# Minibinder substitutions against an aldehyde oxidase 2 domain

The target is the 2Fe-2S ferredoxin-type domain of mouse aldehyde oxidase 2.

Target sequence: DDLEFFVNGRKVTEKNVDPEVTLLAFLRKNLCLTGTKDACGTGGCGACTVMVSQHDPVCKKTRHFSVMACLVPLCSLHGAAVTTVEGV

Starting binder sequence: SSNYRLMAKVLEAMIRIINKKVKDPKLRELFKEWAMKEFKLLFGPIMEADKSEKAREARRILDKILNSKLSAKEGDRLIDKLIQIFKELQ

Predicted structure:
């Protein structure tokens, strides 16, 4: 039940994560990465957008895609890498 | 391991987050559509790797949610069914 993932190249491990904790809340409150902003309500404005990278074992390639951190439960990110504005 | 238990948990959480945070029903449906696209991005490869009939049913339901014109009630019913299938897979 350990959640392991990466943020800006740094490994993060969390235990017993509440499923309703979002990536946005975690980045801002737990890691103090406040460059990702809460833009609530409109979607698509890009303020809470971060990049997620995952290995695709079928293609044996890393996939990169954007998500709205305010809608993504933290627990969905096991084994993934998250890149925020602070990490570019 | 227990990917389907995680997938059910994640999908339930996404829907709960949207229902709590978004009060406008029209906007809520748009966020649910976005969430299902993000769910497929996050978990699609895992679902494609599973050749079982239940997993095939799950993929068909997800594709229907993403590619069909559904009423809000029909969409919600299919999302609930998808969650239940994930719970049955593990």
């Amino acid at each position: 039940d350990d959640l392991e993932f990466f943020v800006n190249g740094r490994k993060v491990t969390e235990k017993n994560v509440d499923p309703e904790v979002t990536l946005l809340a975690f980045l801002r409150k737990n890691l103090c990465l406040t460059g990702t902003k809460d833009a609530c309500g409109t979607g698509g404005c890009g303020a809470c957008t971060v990049m997620v990278s995952q290995h695709d074992p079928v293609c044996k390639k890393t996939r990169h895609f954007s998500v709205m951190a305010c809608l993504v439960p933290l627990c969905s990110l096991h084994g993934a890498a998250v890149t925020t504005v602070e990490g570019v | 391991s227990s990917n389907y238990r995680l997938m059910a948990k994640v999908l339930e959480a996404m829907i709960r987050i949207i229902n709590k945070k978004v009060k406008d029903p029209k906007l809520r449906e748009l966020f649910k559509e976005w969430a299902m696209k993000e769910f497929k991005l996050l978990f699609g490869p895992i679902m494609e790797a599973d050749k079982s009939e239940k997993a095939r049913e799950a993929r068909r339901i997800l594709d229907k949610i993403l590619n069909s014109k559904l009423s809000a009630k029909e969409g919600d019913r299919l999302i609930d069914k998808l969650i239940q299938i994930f719970k049955e897979l593990q």

Every structure and effect on binding below is a computed prediction, presumably a fair guess, but never measured.

## The binder's second helix and the target's strands

Problem: What does L to F at position 41, in the binder's second helix, do?

Solution: The mutant ranks worse, so the starting design remains the baseline. L41 rests against target F65, and its backbone hydrogen-bonds to target R63. With phenylalanine, the binder cannot be placed reliably, so contacts offer no explanation.

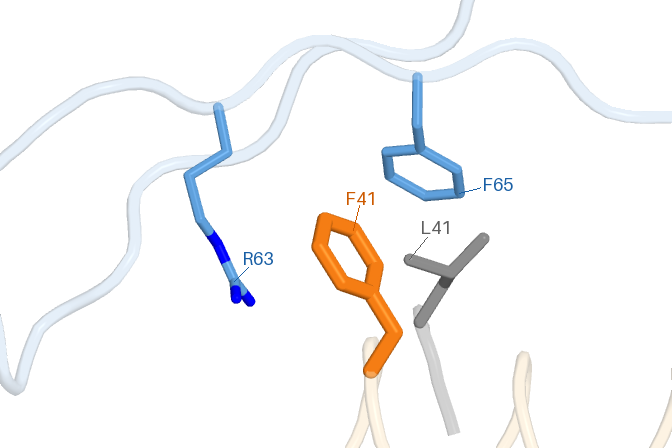
L to F at position 41, with the old side chain gray, the new one orange and target R63 and F65 blue. Each close-up shows one of several predicted models, with close polar atoms joined by dashes; the text counts only contacts that most of the models share.

Problem: How does E to F at position 38, one helical turn away, fare?

Solution: It ranks better and becomes the baseline. E38 touches target V67 and hydrogen-bonds to the backbone of target M68. F38 gives up that bond and lies against target F65, V67 and V72, a hydrophobic patch that probably suits a ring better than a charge. Contacts also shift elsewhere: binder K9 and I17 gain some, while binder L6, V10 and F43 lose some.

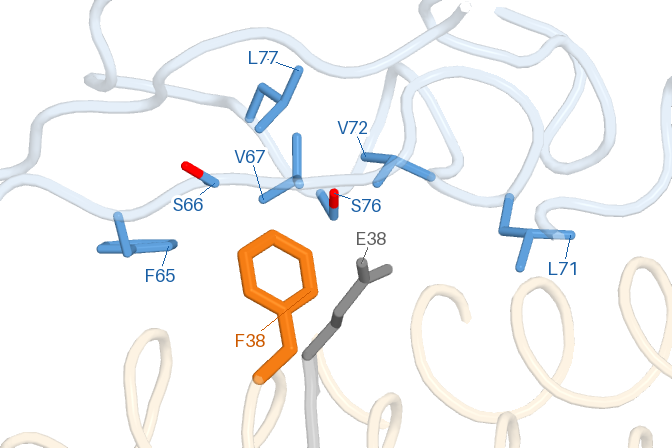
E to F at position 38, beside target F65, V67 and V72.

Problem: What follows from L to Y at position 42, in the same helix?

Solution: The mutant ranks far lower and is set aside. L42 touches target S76, whereas the tyrosine mutant has no dependable modelled position. The larger ring may not fit, but that is an inference.

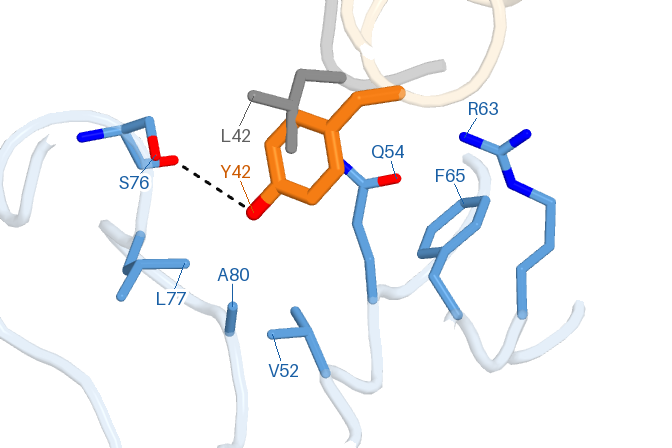
L to Y at position 42, near target Q54, F65 and S76.

## The first helix and target P73

Problem: What is the effect of I to N at position 17, in the binder's first helix?

Solution: It is predicted to be strongly deleterious, and I17 stays. Isoleucine sits among target E20, T22, L71 and P73. With asparagine, the arrangement of the complex becomes uncertain, plausibly because a polar amide cannot replace that nonpolar packing.

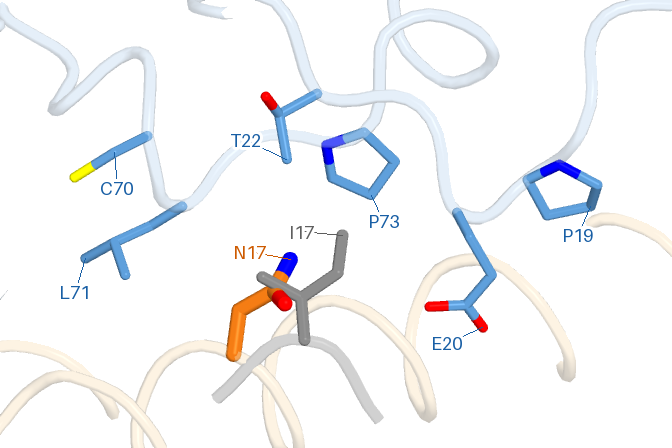
I to N at position 17, among target E20, T22, L71 and P73.

Problem: How does M to V at position 14, a turn earlier, compare?

Solution: It underperforms in silico, so M14 is kept. Both side chains touch target P73, and the contacts alone do not explain the difference. Valine's shorter reach or lower helix propensity may contribute.

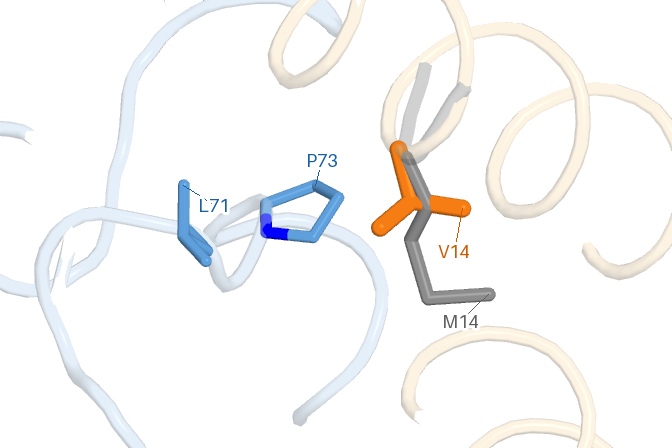
M to V at position 14, beside target L71 and P73.

## The strand surface around target F65

Problem: With F38 now in the binder, what does L to F at position 41 do?

Solution: The mutant ranks far higher and becomes the baseline. Here L41 reaches only target F65, while F41 spreads across target V52, Q54, R63, H64 and F65, with a backbone hydrogen bond to R63. Binder W34 also gains target F65, and binder F38 gains target V52. The same substitution ranks worse alongside E38, so its predicted value depends on this neighbour.

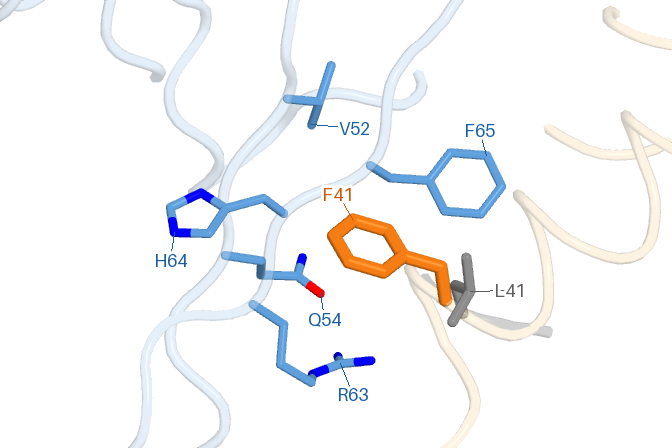
L to F at position 41, against target V52, Q54, R63, H64 and F65.

Problem: What about F to M at position 41?

Solution: The modelled interface deteriorates, and F41 stays. Methionine retains only target F65, and the contacts that binder W34 and F38 have just gained disappear. Hydrophobicity without a broad ring seems insufficient here.

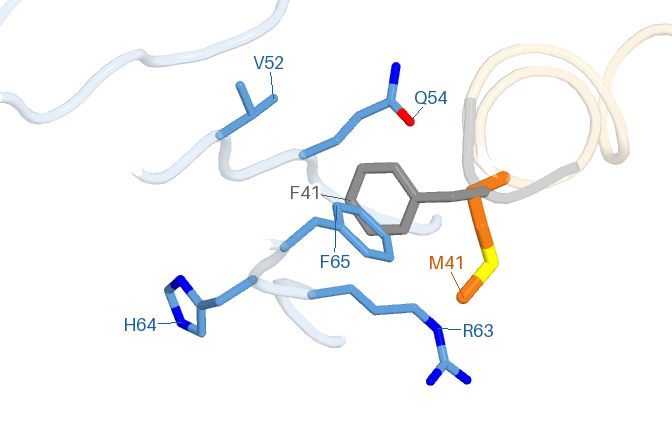
F to M at position 41, near target V52, R63 and F65.

## The target's loops

Problem: How does K to Q at position 21, at the end of the first helix, rank?

Solution: About the same, so the baseline keeps K21. Either side chain hydrogen-bonds to the backbone of target C70, suggesting that this contact does not need a positive charge.

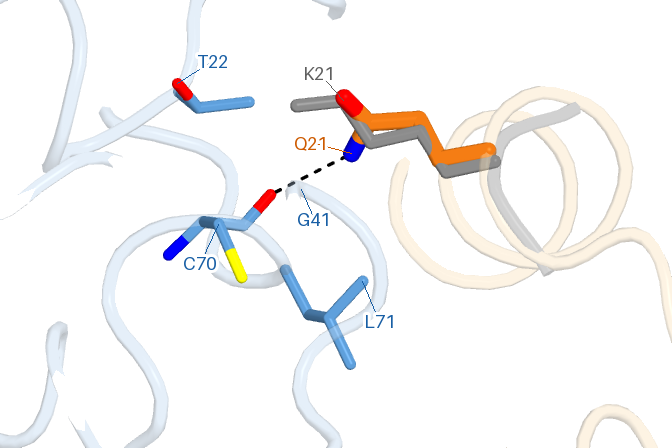
K to Q at position 21, beside target C70 and L71.

Problem: What happens with F to H at position 31, in the second helix?

Solution: The modelled interface improves, and H31 is carried forward. Histidine keeps phenylalanine's contacts with target G43, M68 and L71 and adds a hydrogen bond to the G43 backbone. A ring with polar atoms probably suits the exposed backbone of this glycine-rich loop. Meanwhile, binder K21 gains target L71, and binder W34 loses target M68.

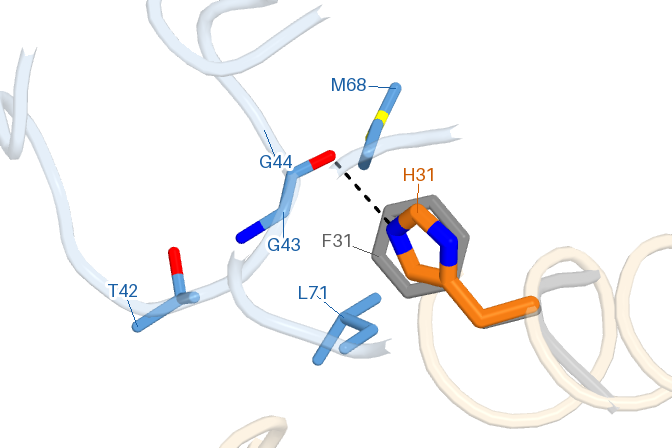
F to H at position 31, beside target G43, M68 and L71.

Problem: What does R to K at position 16, in the first helix, change?

Solution: It is predicted to be neutral, and R16 remains. Both positive side chains lie against target E20 and form a salt bridge with it, which likely makes them interchangeable.

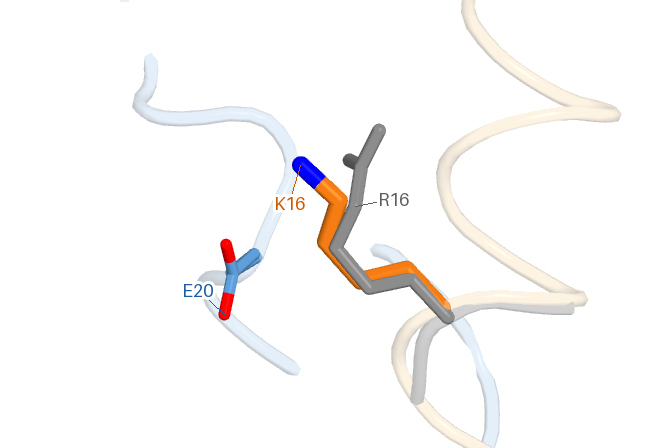
R to K at position 16, facing target E20.

## The target's strands and the L71 loop

Problem: How does F to W at position 41 fare?

Solution: It ranks about level with the baseline, which keeps F41. Tryptophan covers the same strand residues and adds target S53, but binder F38 loses target V52 and binder L42 loses target S76. The larger ring's gain may be offset by its neighbours' losses.

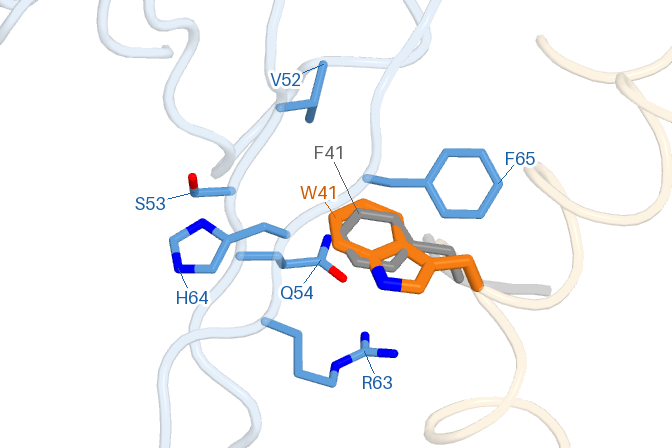
F to W at position 41, against target V52, S53, R63 and F65.

Problem: What comes of I to Y at position 18, in the first helix?

Solution: The ranking is essentially unchanged, and I18 stays. Isoleucine only grazes target L71, while tyrosine makes fuller contact. However, binder K21 loses its hydrogen bond to the target C70 backbone, perhaps cancelling any benefit.

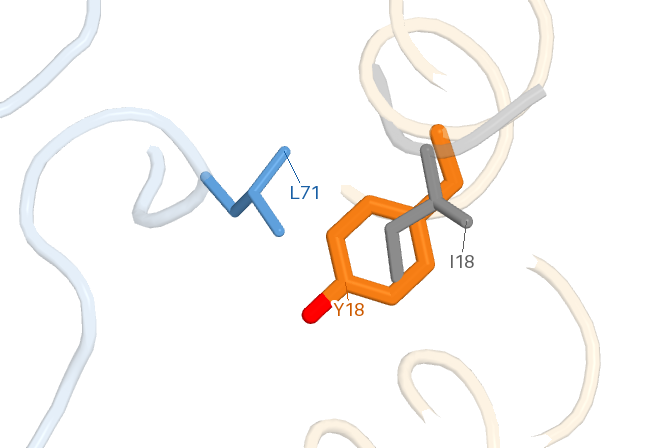
I to Y at position 18, beside target L71.

Problem: Back in the second helix, what does F to T at position 41 do?

Solution: The mutant ranks lower and is dropped. Of the ring's partners, threonine touches only target F65. Binder W34 loses target F65, and binder F38 loses target V52. Threonine appears too small to span the strands.

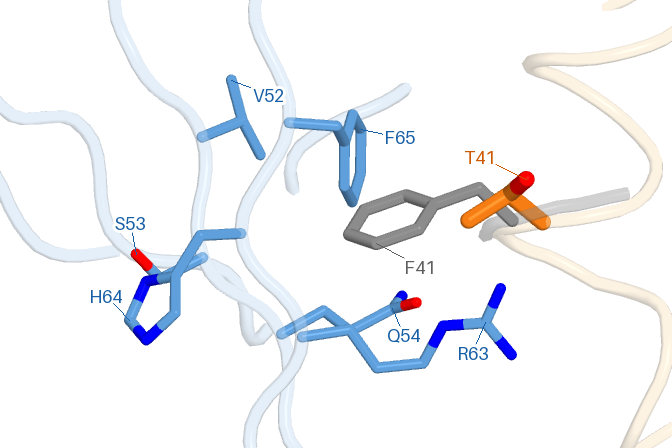
F to T at position 41, near target V52, Q54, R63 and F65.

Problem: How does F to N at position 41 compare?

Solution: It underperforms in silico, leaving F41 in place. Asparagine keeps the backbone hydrogen bond to target R63 and contact with target F65, but loses the wider packing. Binder L42 gains a backbone hydrogen bond to target Q54, yet such bonds apparently cannot replace the ring.

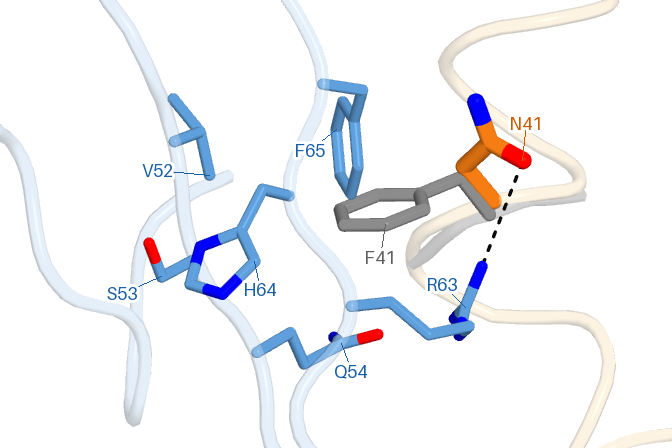
F to N at position 41, near target Q54, R63 and F65.

Problem: What is predicted for F to R at position 41?

Solution: It ranks far worse and is not kept. Arginine touches target R63 and F65 but loses the ring's other partners. It also brings its positive charge close to that of target R63, so repulsion probably compounds the lost packing.

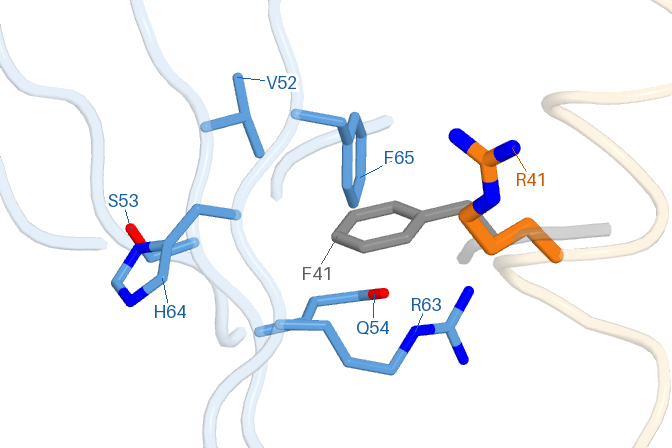
F to R at position 41, beside target R63 and F65.

## Target E20

Problem: What is the effect of R to H at position 16?

Solution: The substitution is predicted to be neutral, so R16 stays. Histidine still touches target E20, with a hydrogen bond replacing the salt bridge, and binder V22 gains target L71. A polar partner for E20 seems sufficient at this position.

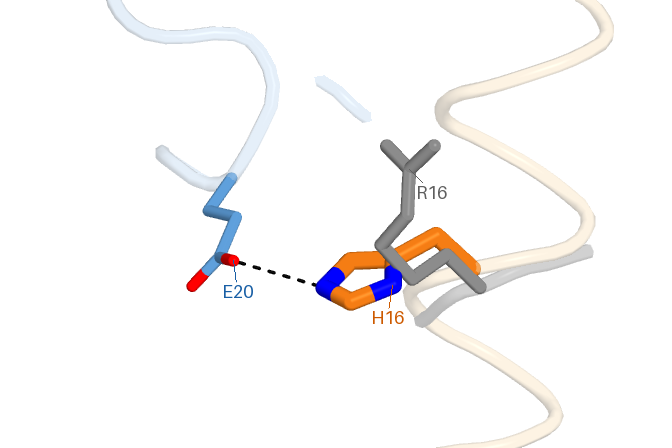
R to H at position 16, facing target E20.

## The patch around target V67 and V72

Problem: How does F to I at position 38 rank?

Solution: Lower, and the baseline keeps F38. Phenylalanine reaches target V52, F65, V67 and V72, whereas isoleucine reaches only F65 and V67. Binder W34 and F41 lose contacts too, suggesting that the ring supports its neighbours' packing.

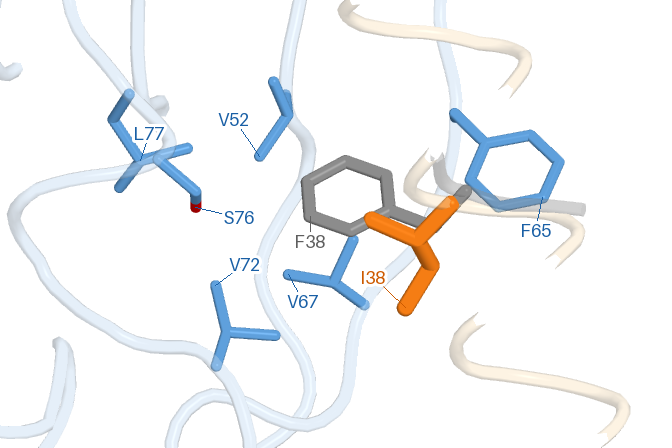
F to I at position 38, among target V52, F65, V67 and V72.

Problem: What follows from W to Q at position 34, also in the second helix?

Solution: The mutant outperforms the baseline in silico and replaces it. W34 lies against target F65, V67 and V72, while Q34 merely brushes F65. Binder V22 gains target L71, but the contacts do not readily explain the improvement.

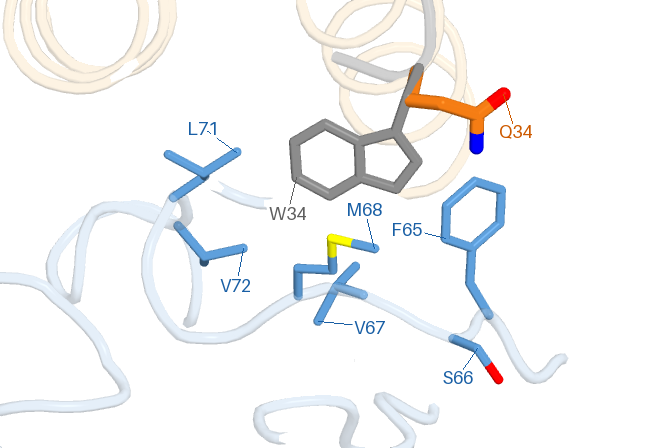
W to Q at position 34, near target F65, V67 and V72.

## The whole interface

The best design combines F to H at position 31, W to Q at position 34, E to F at position 38 and L to F at position 41. It ranks far better than the start, and its interface is predicted with confidence.

Final binder sequence: SSNYRLMAKVLEAMIRIINKKVKDPKLRELHKEQAMKFFKFLFGPIMEADKSEKAREARRILDKILNSKLSAKEGDRLIDKLIQIFKELQ

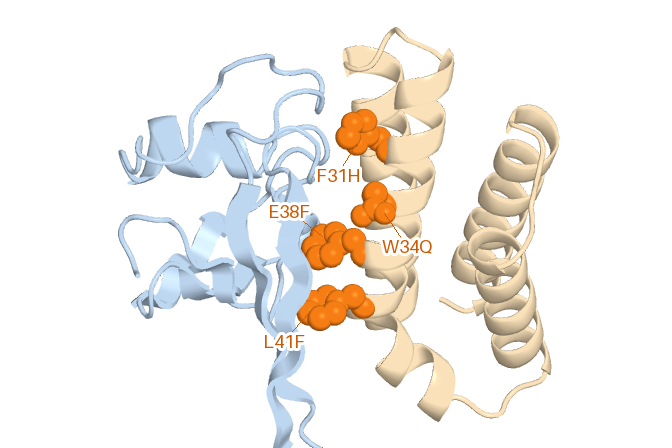
The final complex, with the target pale blue, the binder pale orange and side chains that differ from the start as orange spheres.

The predictions favor aromatic rings at binder positions 38 and 41, covering the target's strands around F65 and the adjoining V72. Phenylalanine at 41 helps once F38 is present, and tryptophan does about as well. In that setting, leucine, methionine, threonine and asparagine rank lower, and arginine, close to target R63, is the one most to avoid. Along the same helix, the predictions prefer phenylalanine to glutamate or isoleucine at 38, a histidine that both packs and hydrogen-bonds at 31, glutamine to tryptophan at 34, and leucine to tyrosine at 42.

On the binder's first helix, they favor keeping hydrophobic M14 and I17 against target P73, avoiding valine at 14 and especially asparagine at 17. Position 16 accepts a positive or hydrogen-bonding partner for target E20, while tyrosine at 18 and glutamine at 21 make little predicted difference.